Target sequence (DUF192 domain-containing protein, Gammaproteobacteria): MGRLGRGWLLMLALFAVTPLQAQAIQAMLGGHSFQLELVADPDSRRQGLMGRTDLAAGEGMLFDFPEGTRPVIWMRNMQISLDLLFVDENARLVQIFAKVPPCAAPPCALYQADQALRFVIEVPPGTAEKLGLEVGDRLDLADHQLSPPPPY

Starting sequence of the 70-residue minibinder: QEVLSLEDYKPVNYKGKDKNGKPVSLPLYGMLKKDREEFIEQLKNSPELLEEVIEMYEKPPKVKIFFIGQ

Structure prediction before any mutation:
């Protein structure tokens, strides 16, 4: 009767706490490893990082957009600053908005893609500067750019 | 993640007028309803922002613009 106690509960608790999602990309940005949460459906893209009070070093989000899309970022619901990395379908960095602050009061600034592009990467503020990221850099996205873009 | 309703995901067109009084209808993809309503209020209250958004929609190639309401 006592054999079902601690050991089973610990194993069940461990399995019950095991991973909530498997949609992440291991990227290399400026020679540093990042775990980017993959955001490829309309619902996930709408939620993004809003409400977050922190974002750890080596963490971020990779938005993946349908073909022929120009993303626009609006920081109305953010509590932290971000670096915004705009990336084309060949994993090339084409625009950087560094240390973008939350929008404290309307009207909020719009951070617009200058062209149709495939990805927006959101990372902690100052990441681009610390890692020496520059427009024109080819990013290592674990070849995710080779997969089909998400549908509309 | 839990989907609450299809209404939360449907685009809504902003309907207003440009600086010359010409009617415009701008589809707002990618925003939750609450954020979309607030953004529409900003468009109504800022002629400069409205003109910026109109220019975004007119820039070739004409493609979908996705607003990410962070």
């Amino acid at each position: 009767m006592g054999r079902l106690g601690r050991g089973w509960l610990l194993m069940l608790a461990l399995f019950a706490v095991t991973p909530l999602q498997a949609q992440a990309i291991q990227a290399m940005l400026g020679g540093h490893s990042f775990q980017l949460e993959l955001v490829a459906d309309p619902d996930s893209r709408r939620q993004g990082l809003m409400g977050r009070t922190d974002l750890a070093a080596g963490e971020g989000m990779l938005f993946d957009f349908p073909e022929g899309t120009r993303p626009v970022i609006w920081m109305r619901n953010m509590q932290i600053s971000l670096d915004l990395l705009f990336v084309d379908e060949n994993a090339r960095l084409v625009q950087i908005f560094a240390k973008v602050p939350p929008c404290a009061a309307p009207p909020c600034a719009l951070y617009q893609a200058d062209q149709a592009l495939r990805f927006v990467i959101e990372v902690p503020p100052g990441t681009a500067e610390k890692l020496g990221l520059e427009v024109g850099d080819r990013l290592d996205l674990a070849d995710h750019q080779l997969s089909p873009p998400p549908p509309y | 993640q839990e989907v609450l309703s299809l209404e939360d995901y449907k685009p809504v067109n902003y309907k207003g007028k440009d600086k010359n009084g010409k009617p415009v209808s701008l589809p707002l993809y990618g925003m939750l309803k609450k954020d979309r309503e607030e953004f529409i209020e900003q468009l109504k209250n800022s002629p400069e922002l409205l003109e910026e958004v109109i220019e975004m929609y007119e820039k070739p190639p004409k493609v979908k613009i996705f607003f990410i309401g962070q």

The site centers on the target strand running from T69 to W74, which pairs with the binder's third strand. Around it lie a target helix bearing D43, R45 and R46, and loops bearing R76, N77 and P106 to L110. All structures and binding outcomes here are computational estimates, and none has been measured. Each variant is compared with the baseline, the best design up to that point.

Per the model, L32E probably leaves recognition of the target intact. Binder position 32 lies in a loop, where leucine rests against target R46. Glutamate keeps that contact but forms no salt bridge, so its charge appears to go unused. The edit is not retained.

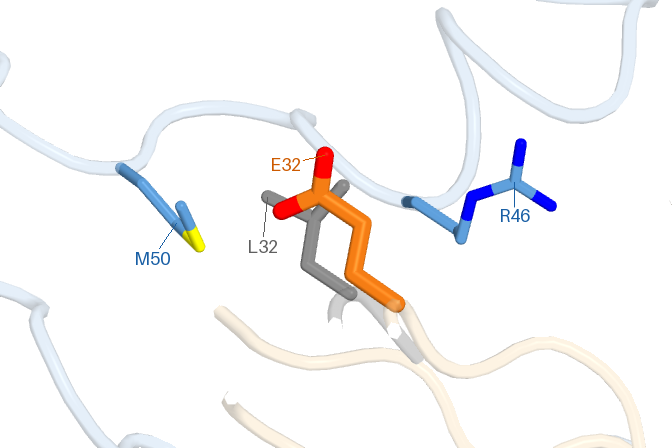
L32E near target R46 and M50, with the old side chain in gray, the new one in orange and target residues in blue. These views use one predicted model apiece and draw its polar contacts as dashes; only those that persist from model to model count as bonds in the text.

Introducing L32D increases the predicted affinity. Aspartate, one methylene shorter than glutamate, both touches target R46 and forms a salt bridge with it. Its carboxylate seems well placed for the arginine, even though binder M31 and D35 lose contact with target W74. L32D enters the baseline.

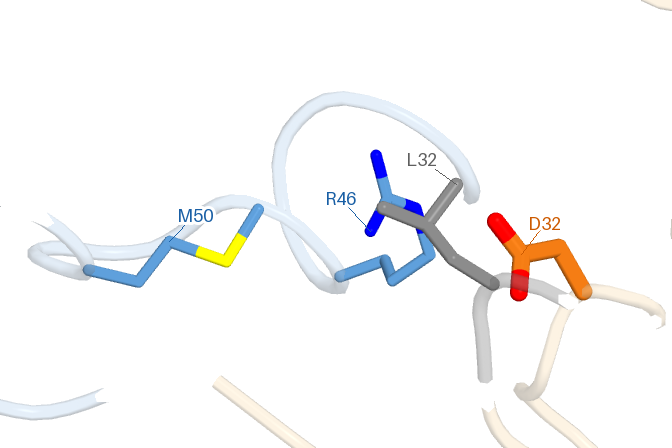
L32D with target R46 and M50.

The binder with Q42M is expected to bind more avidly than the baseline. In the first helix, glutamine touches target W74 and P106 and hydrogen-bonds to the C108 backbone. Methionine gives up that bond but lies against W74, P106, P107 and C108. A flexible nonpolar chain plausibly suits this surface of tryptophan and proline rings. Q42M is carried forward.

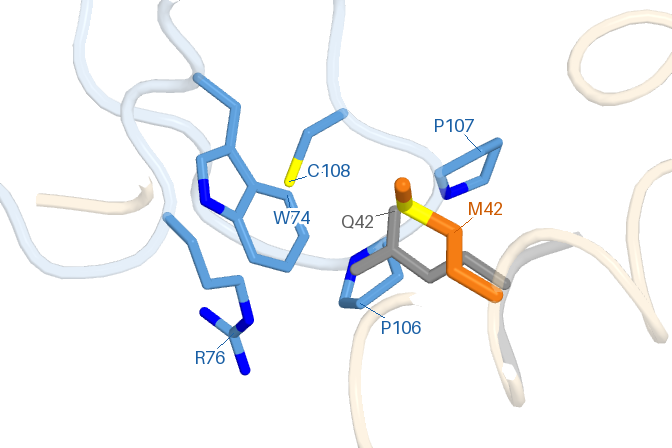
Q42M with target W74, R76, P106, P107 and C108.

According to the model, D32E probably impairs recognition severely. Glutamate again touches target R46 without a salt bridge, and here it approaches the like charge of target D43. Binder Y9 also loses its contacts with both residues. The longer acid may unsettle the whole patch.

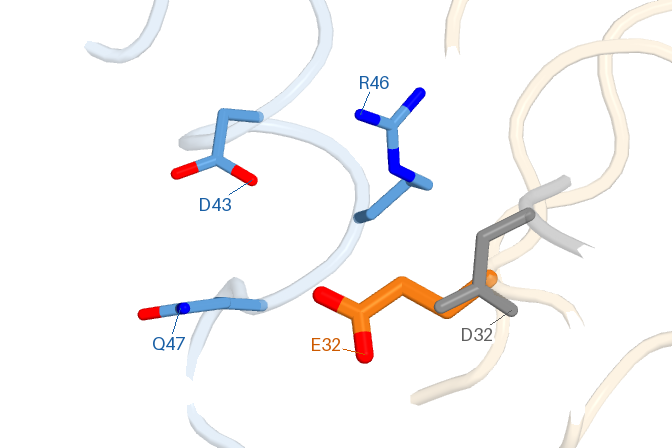
D32E with target D43, R46 and Q47.

Introducing E38K leaves the predicted affinity about the same. This first-helix glutamate touches target W74 and forms a salt bridge with R76, whereas lysine loses W74 and brings a like charge near R76. Binder D35 gains a salt bridge to R76, which may compensate. The baseline keeps E38.

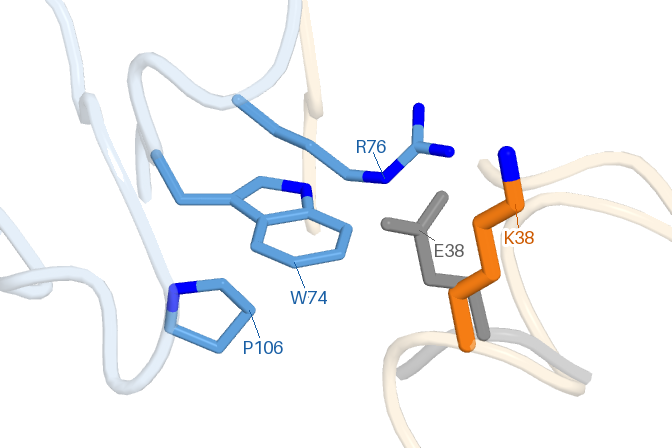
E38K with target W74, R76 and P106.

The binder with I68S should, by prediction, bind less avidly than the baseline. Isoleucine in the third strand sits against target R45, F65 and I73. Serine preserves the backbone pairing with V72 and W74 and adds a hydrogen bond to the R45 backbone, but this apparently cannot replace the lost nonpolar contact.

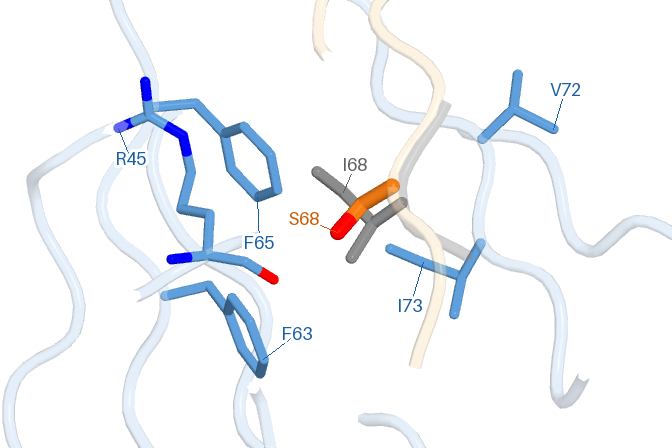
I68S with target R45, F63, F65, V72 and I73.

In the model, M56I probably weakens recognition. Methionine in the second helix reaches target V72, L110 and Q112. Isoleucine keeps V72, Q112 and the backbone hydrogen bond to R70, but misses L110. Both side chains are hydrophobic, so reach or shape is the likelier cause.

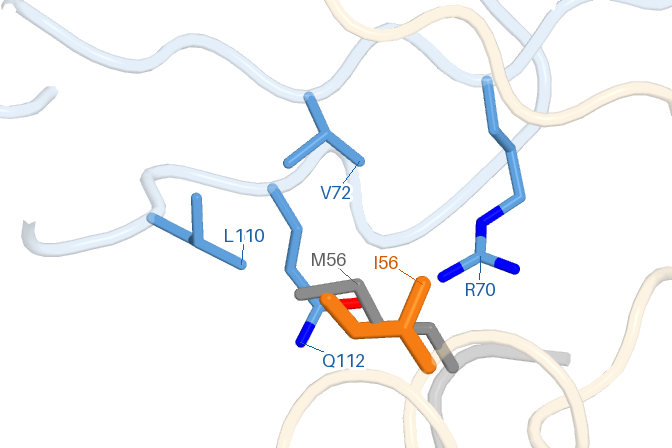
M56I with target R70, V72, L110 and Q112.

Introducing M42L lowers the computed affinity. Leucine still meets target W74 and P106 but no longer touches P107 or C108. The shorter, branched chain seems unable to follow the target loop as methionine does.

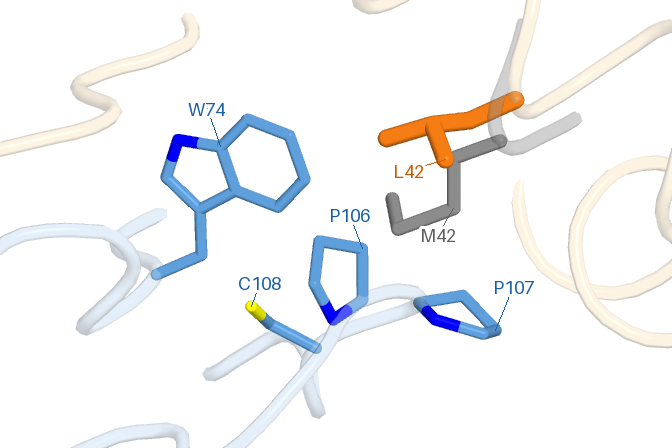
M42L with target W74, P106, P107 and C108.

The binder with M42A is expected to bind less avidly than the baseline. Alanine only grazes target P106, giving up W74, P107 and C108, and binder Y9 loses its contacts with target D43 and R46. Together with the leucine variant, this suggests that position 42 needs length as well as nonpolar character.

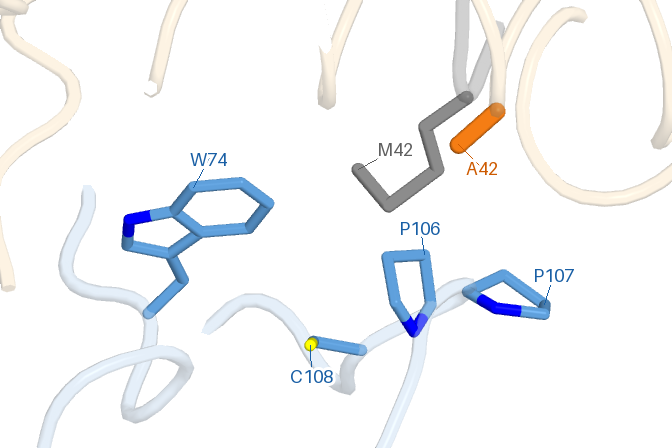
M42A with target W74, P106, P107 and C108.

Per the model, L49Y probably leaves recognition much as it is. Leucine in the second helix touches target L110, and tyrosine adds P107, C108 and a hydrogen bond to the C108 backbone. Losses elsewhere, between binder Y9 and the target helix and between binder E38 and target W74, may offset these gains. L49 stays in the baseline.

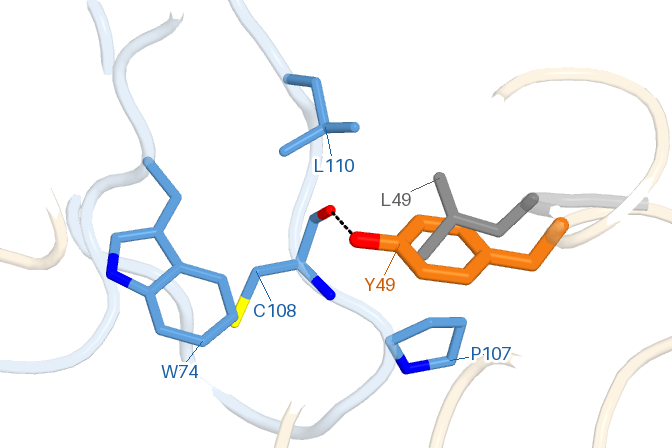
L49Y with target W74, P107, C108 and L110.

Introducing F66N sharply decreases the predicted affinity. This third-strand phenylalanine lies against target F65, P66, T69 and Y152. Asparagine retains F65, T69 and the backbone pairing with R70 and V72, but loses P66 and Y152. A polar amide is probably a poor substitute for a ring on this largely nonpolar surface.

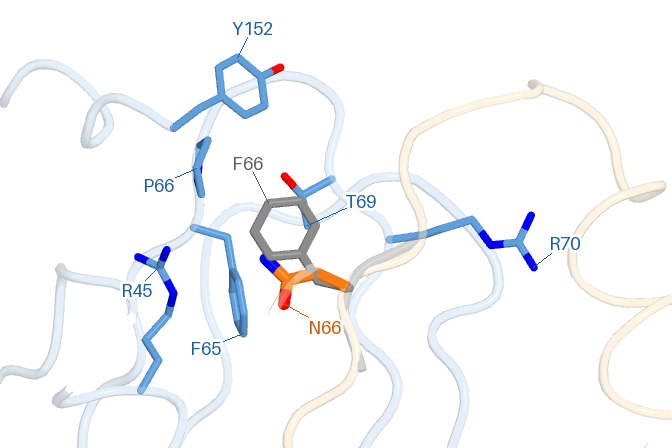
F66N with target R45, F65, P66, T69, R70 and Y152.

The binder with D35S should bind less avidly than the baseline in the model. By this stage D35, in the first helix, forms a salt bridge with target R46, as binder D32 does. Serine instead hydrogen-bonds to target N77, and that neutral bond seems not to make up for the charge pair.

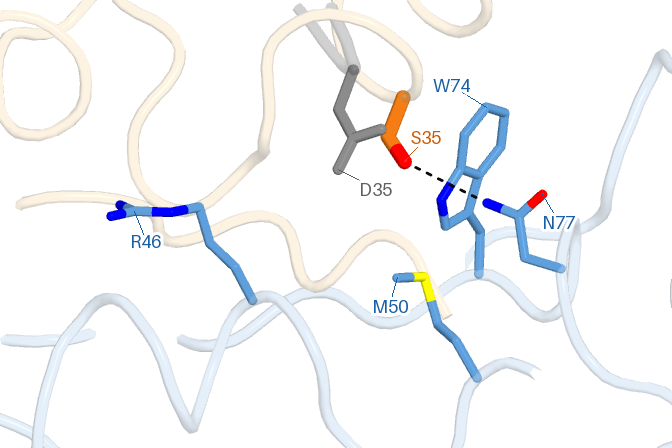
D35S with target R46, M50, W74 and N77.

The model indicates that D32S probably impairs recognition. Serine hardly reaches target R46, and the salt bridges to it from binder positions 32 and 35 both disappear. The advantage of aspartate therefore seems to come from a well-placed charge, rather than simply from a short polar side chain.

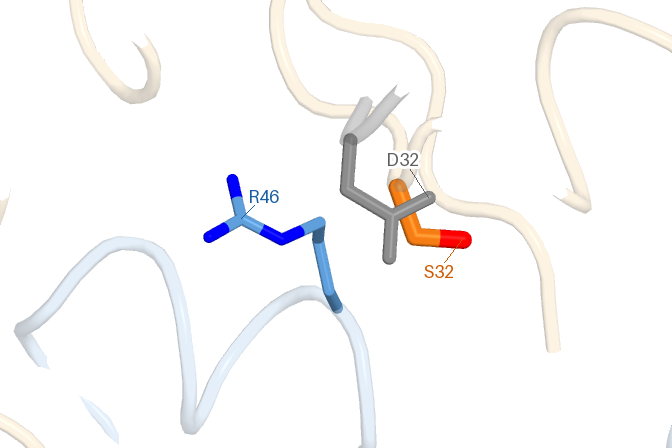
D32S with target R46.

Introducing F66A reduces the computed affinity. Alanine keeps the backbone pairing but loses the ring's contacts with target F65, P66, T69 and Y152, which again points to a need for nonpolar bulk. The contacts do not explain why asparagine fares worse still, although partial burial of its amide could contribute.

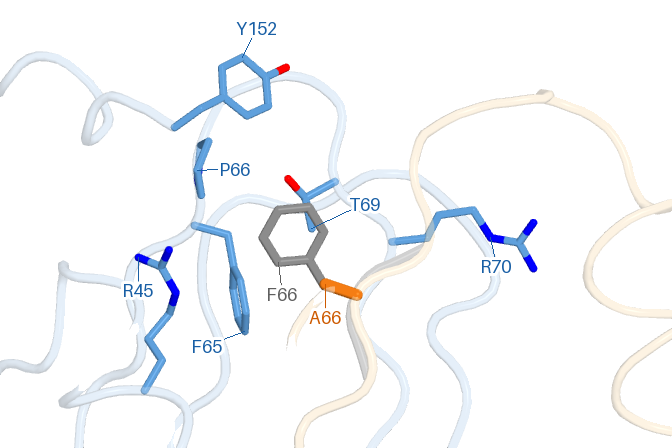
F66A with target R45, F65, P66, T69, R70 and Y152.

The binder with L4S is predicted to bind far more avidly than the baseline. In the N-terminal loop, leucine and serine alike only brush target D43. Elsewhere, target Y152 trades binder K64 and F66 for binder L6, and binder Q70 gains contact with target G48. The loop may settle differently, but these shifts do not clearly account for so large a gain. L4S joins the baseline.

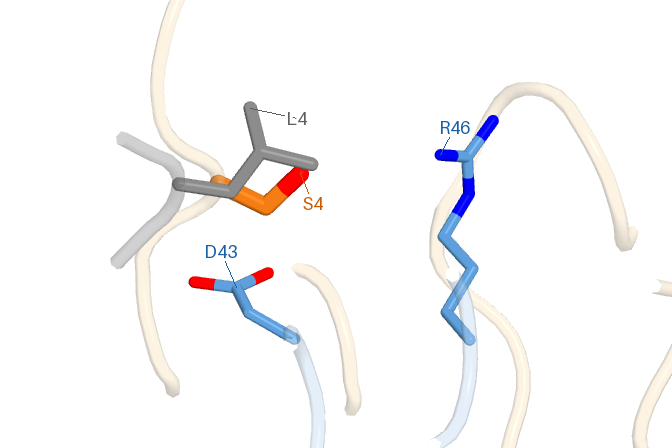
L4S with target D43 and R46.

By the model's estimate, D35T probably weakens recognition. Threonine makes only marginal contact with target R46 and W74, and binder L6 loses target Y152. As with serine, the missing salt bridge to R46 is a likely cause.

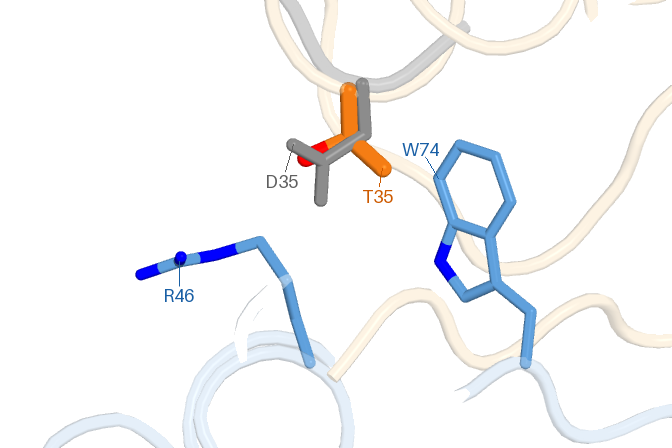
D35T with target R46 and W74.

Introducing F39Y greatly decreases the predicted affinity. Either ring sits in the first helix against target W74 and L110, so the local contacts offer no explanation. The added hydroxyl may be hard to accommodate among nonpolar neighbors. Farther away, binder L6 loses target P42 and binder Y9 loses its nonpolar contact with target R46.

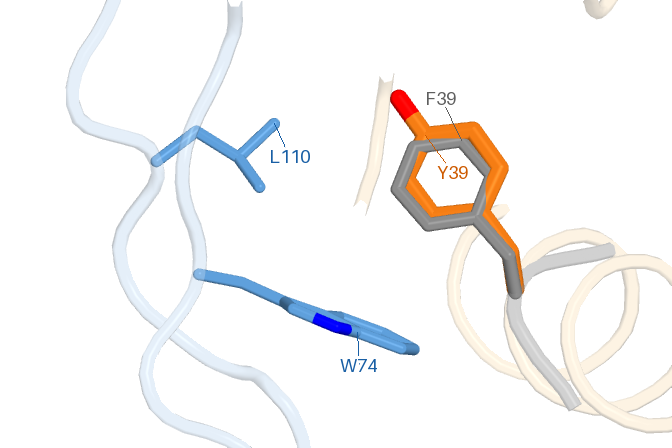
F39Y with target W74 and L110.

The binder with D35Q is expected to bind far less avidly than the baseline. Glutamine touches target R46 and hydrogen-bonds to its backbone, but cannot form a salt bridge. Every neutral replacement tried here falls short of aspartate, suggesting that the charge matters, though the contacts leave unclear why glutamine costs the most.

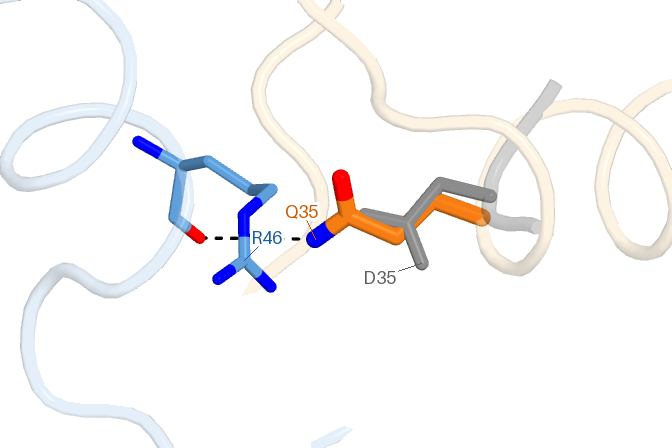
D35Q with target R46.

The best design overall is L4S+L32D+Q42M, which has a confidently modelled interface and is predicted to bind far better than the starting design.

Final sequence: QEVSSLEDYKPVNYKGKDKNGKPVSLPLYGMDKKDREEFIEMLKNSPELLEEVIEMYEKPPKVKIFFIGQ

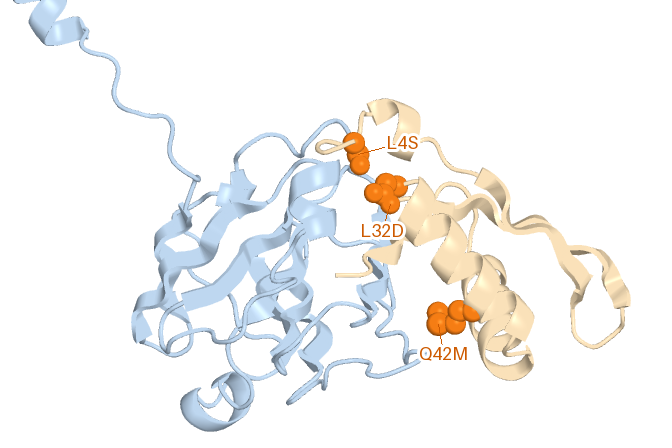
The final complex, with the target in pale blue, the binder in pale orange and the side chains that differ from the start as orange spheres.

For this target, the predictions favor a binder strand paired with target R70 to W74 and anchored by bulky nonpolar side chains, phenylalanine at binder position 66 and isoleucine at 68. They favor phenylalanine at 39 and methionine at 42 and 56 to cover target V72, W74 and the P106 to L110 loop. Target R46 is best met by aspartates at binder positions 32 and 35, and serine is preferred to leucine at 4 for reasons that remain uncertain. Lysine at 38 and tyrosine at 49 are tolerated without predicted benefit. The predictions argue against small or polar residues at 66 and 68, shorter or branched replacements for the methionines at 42 and 56, tyrosine at 39, glutamate or serine at 32, and loss of the charge at 35.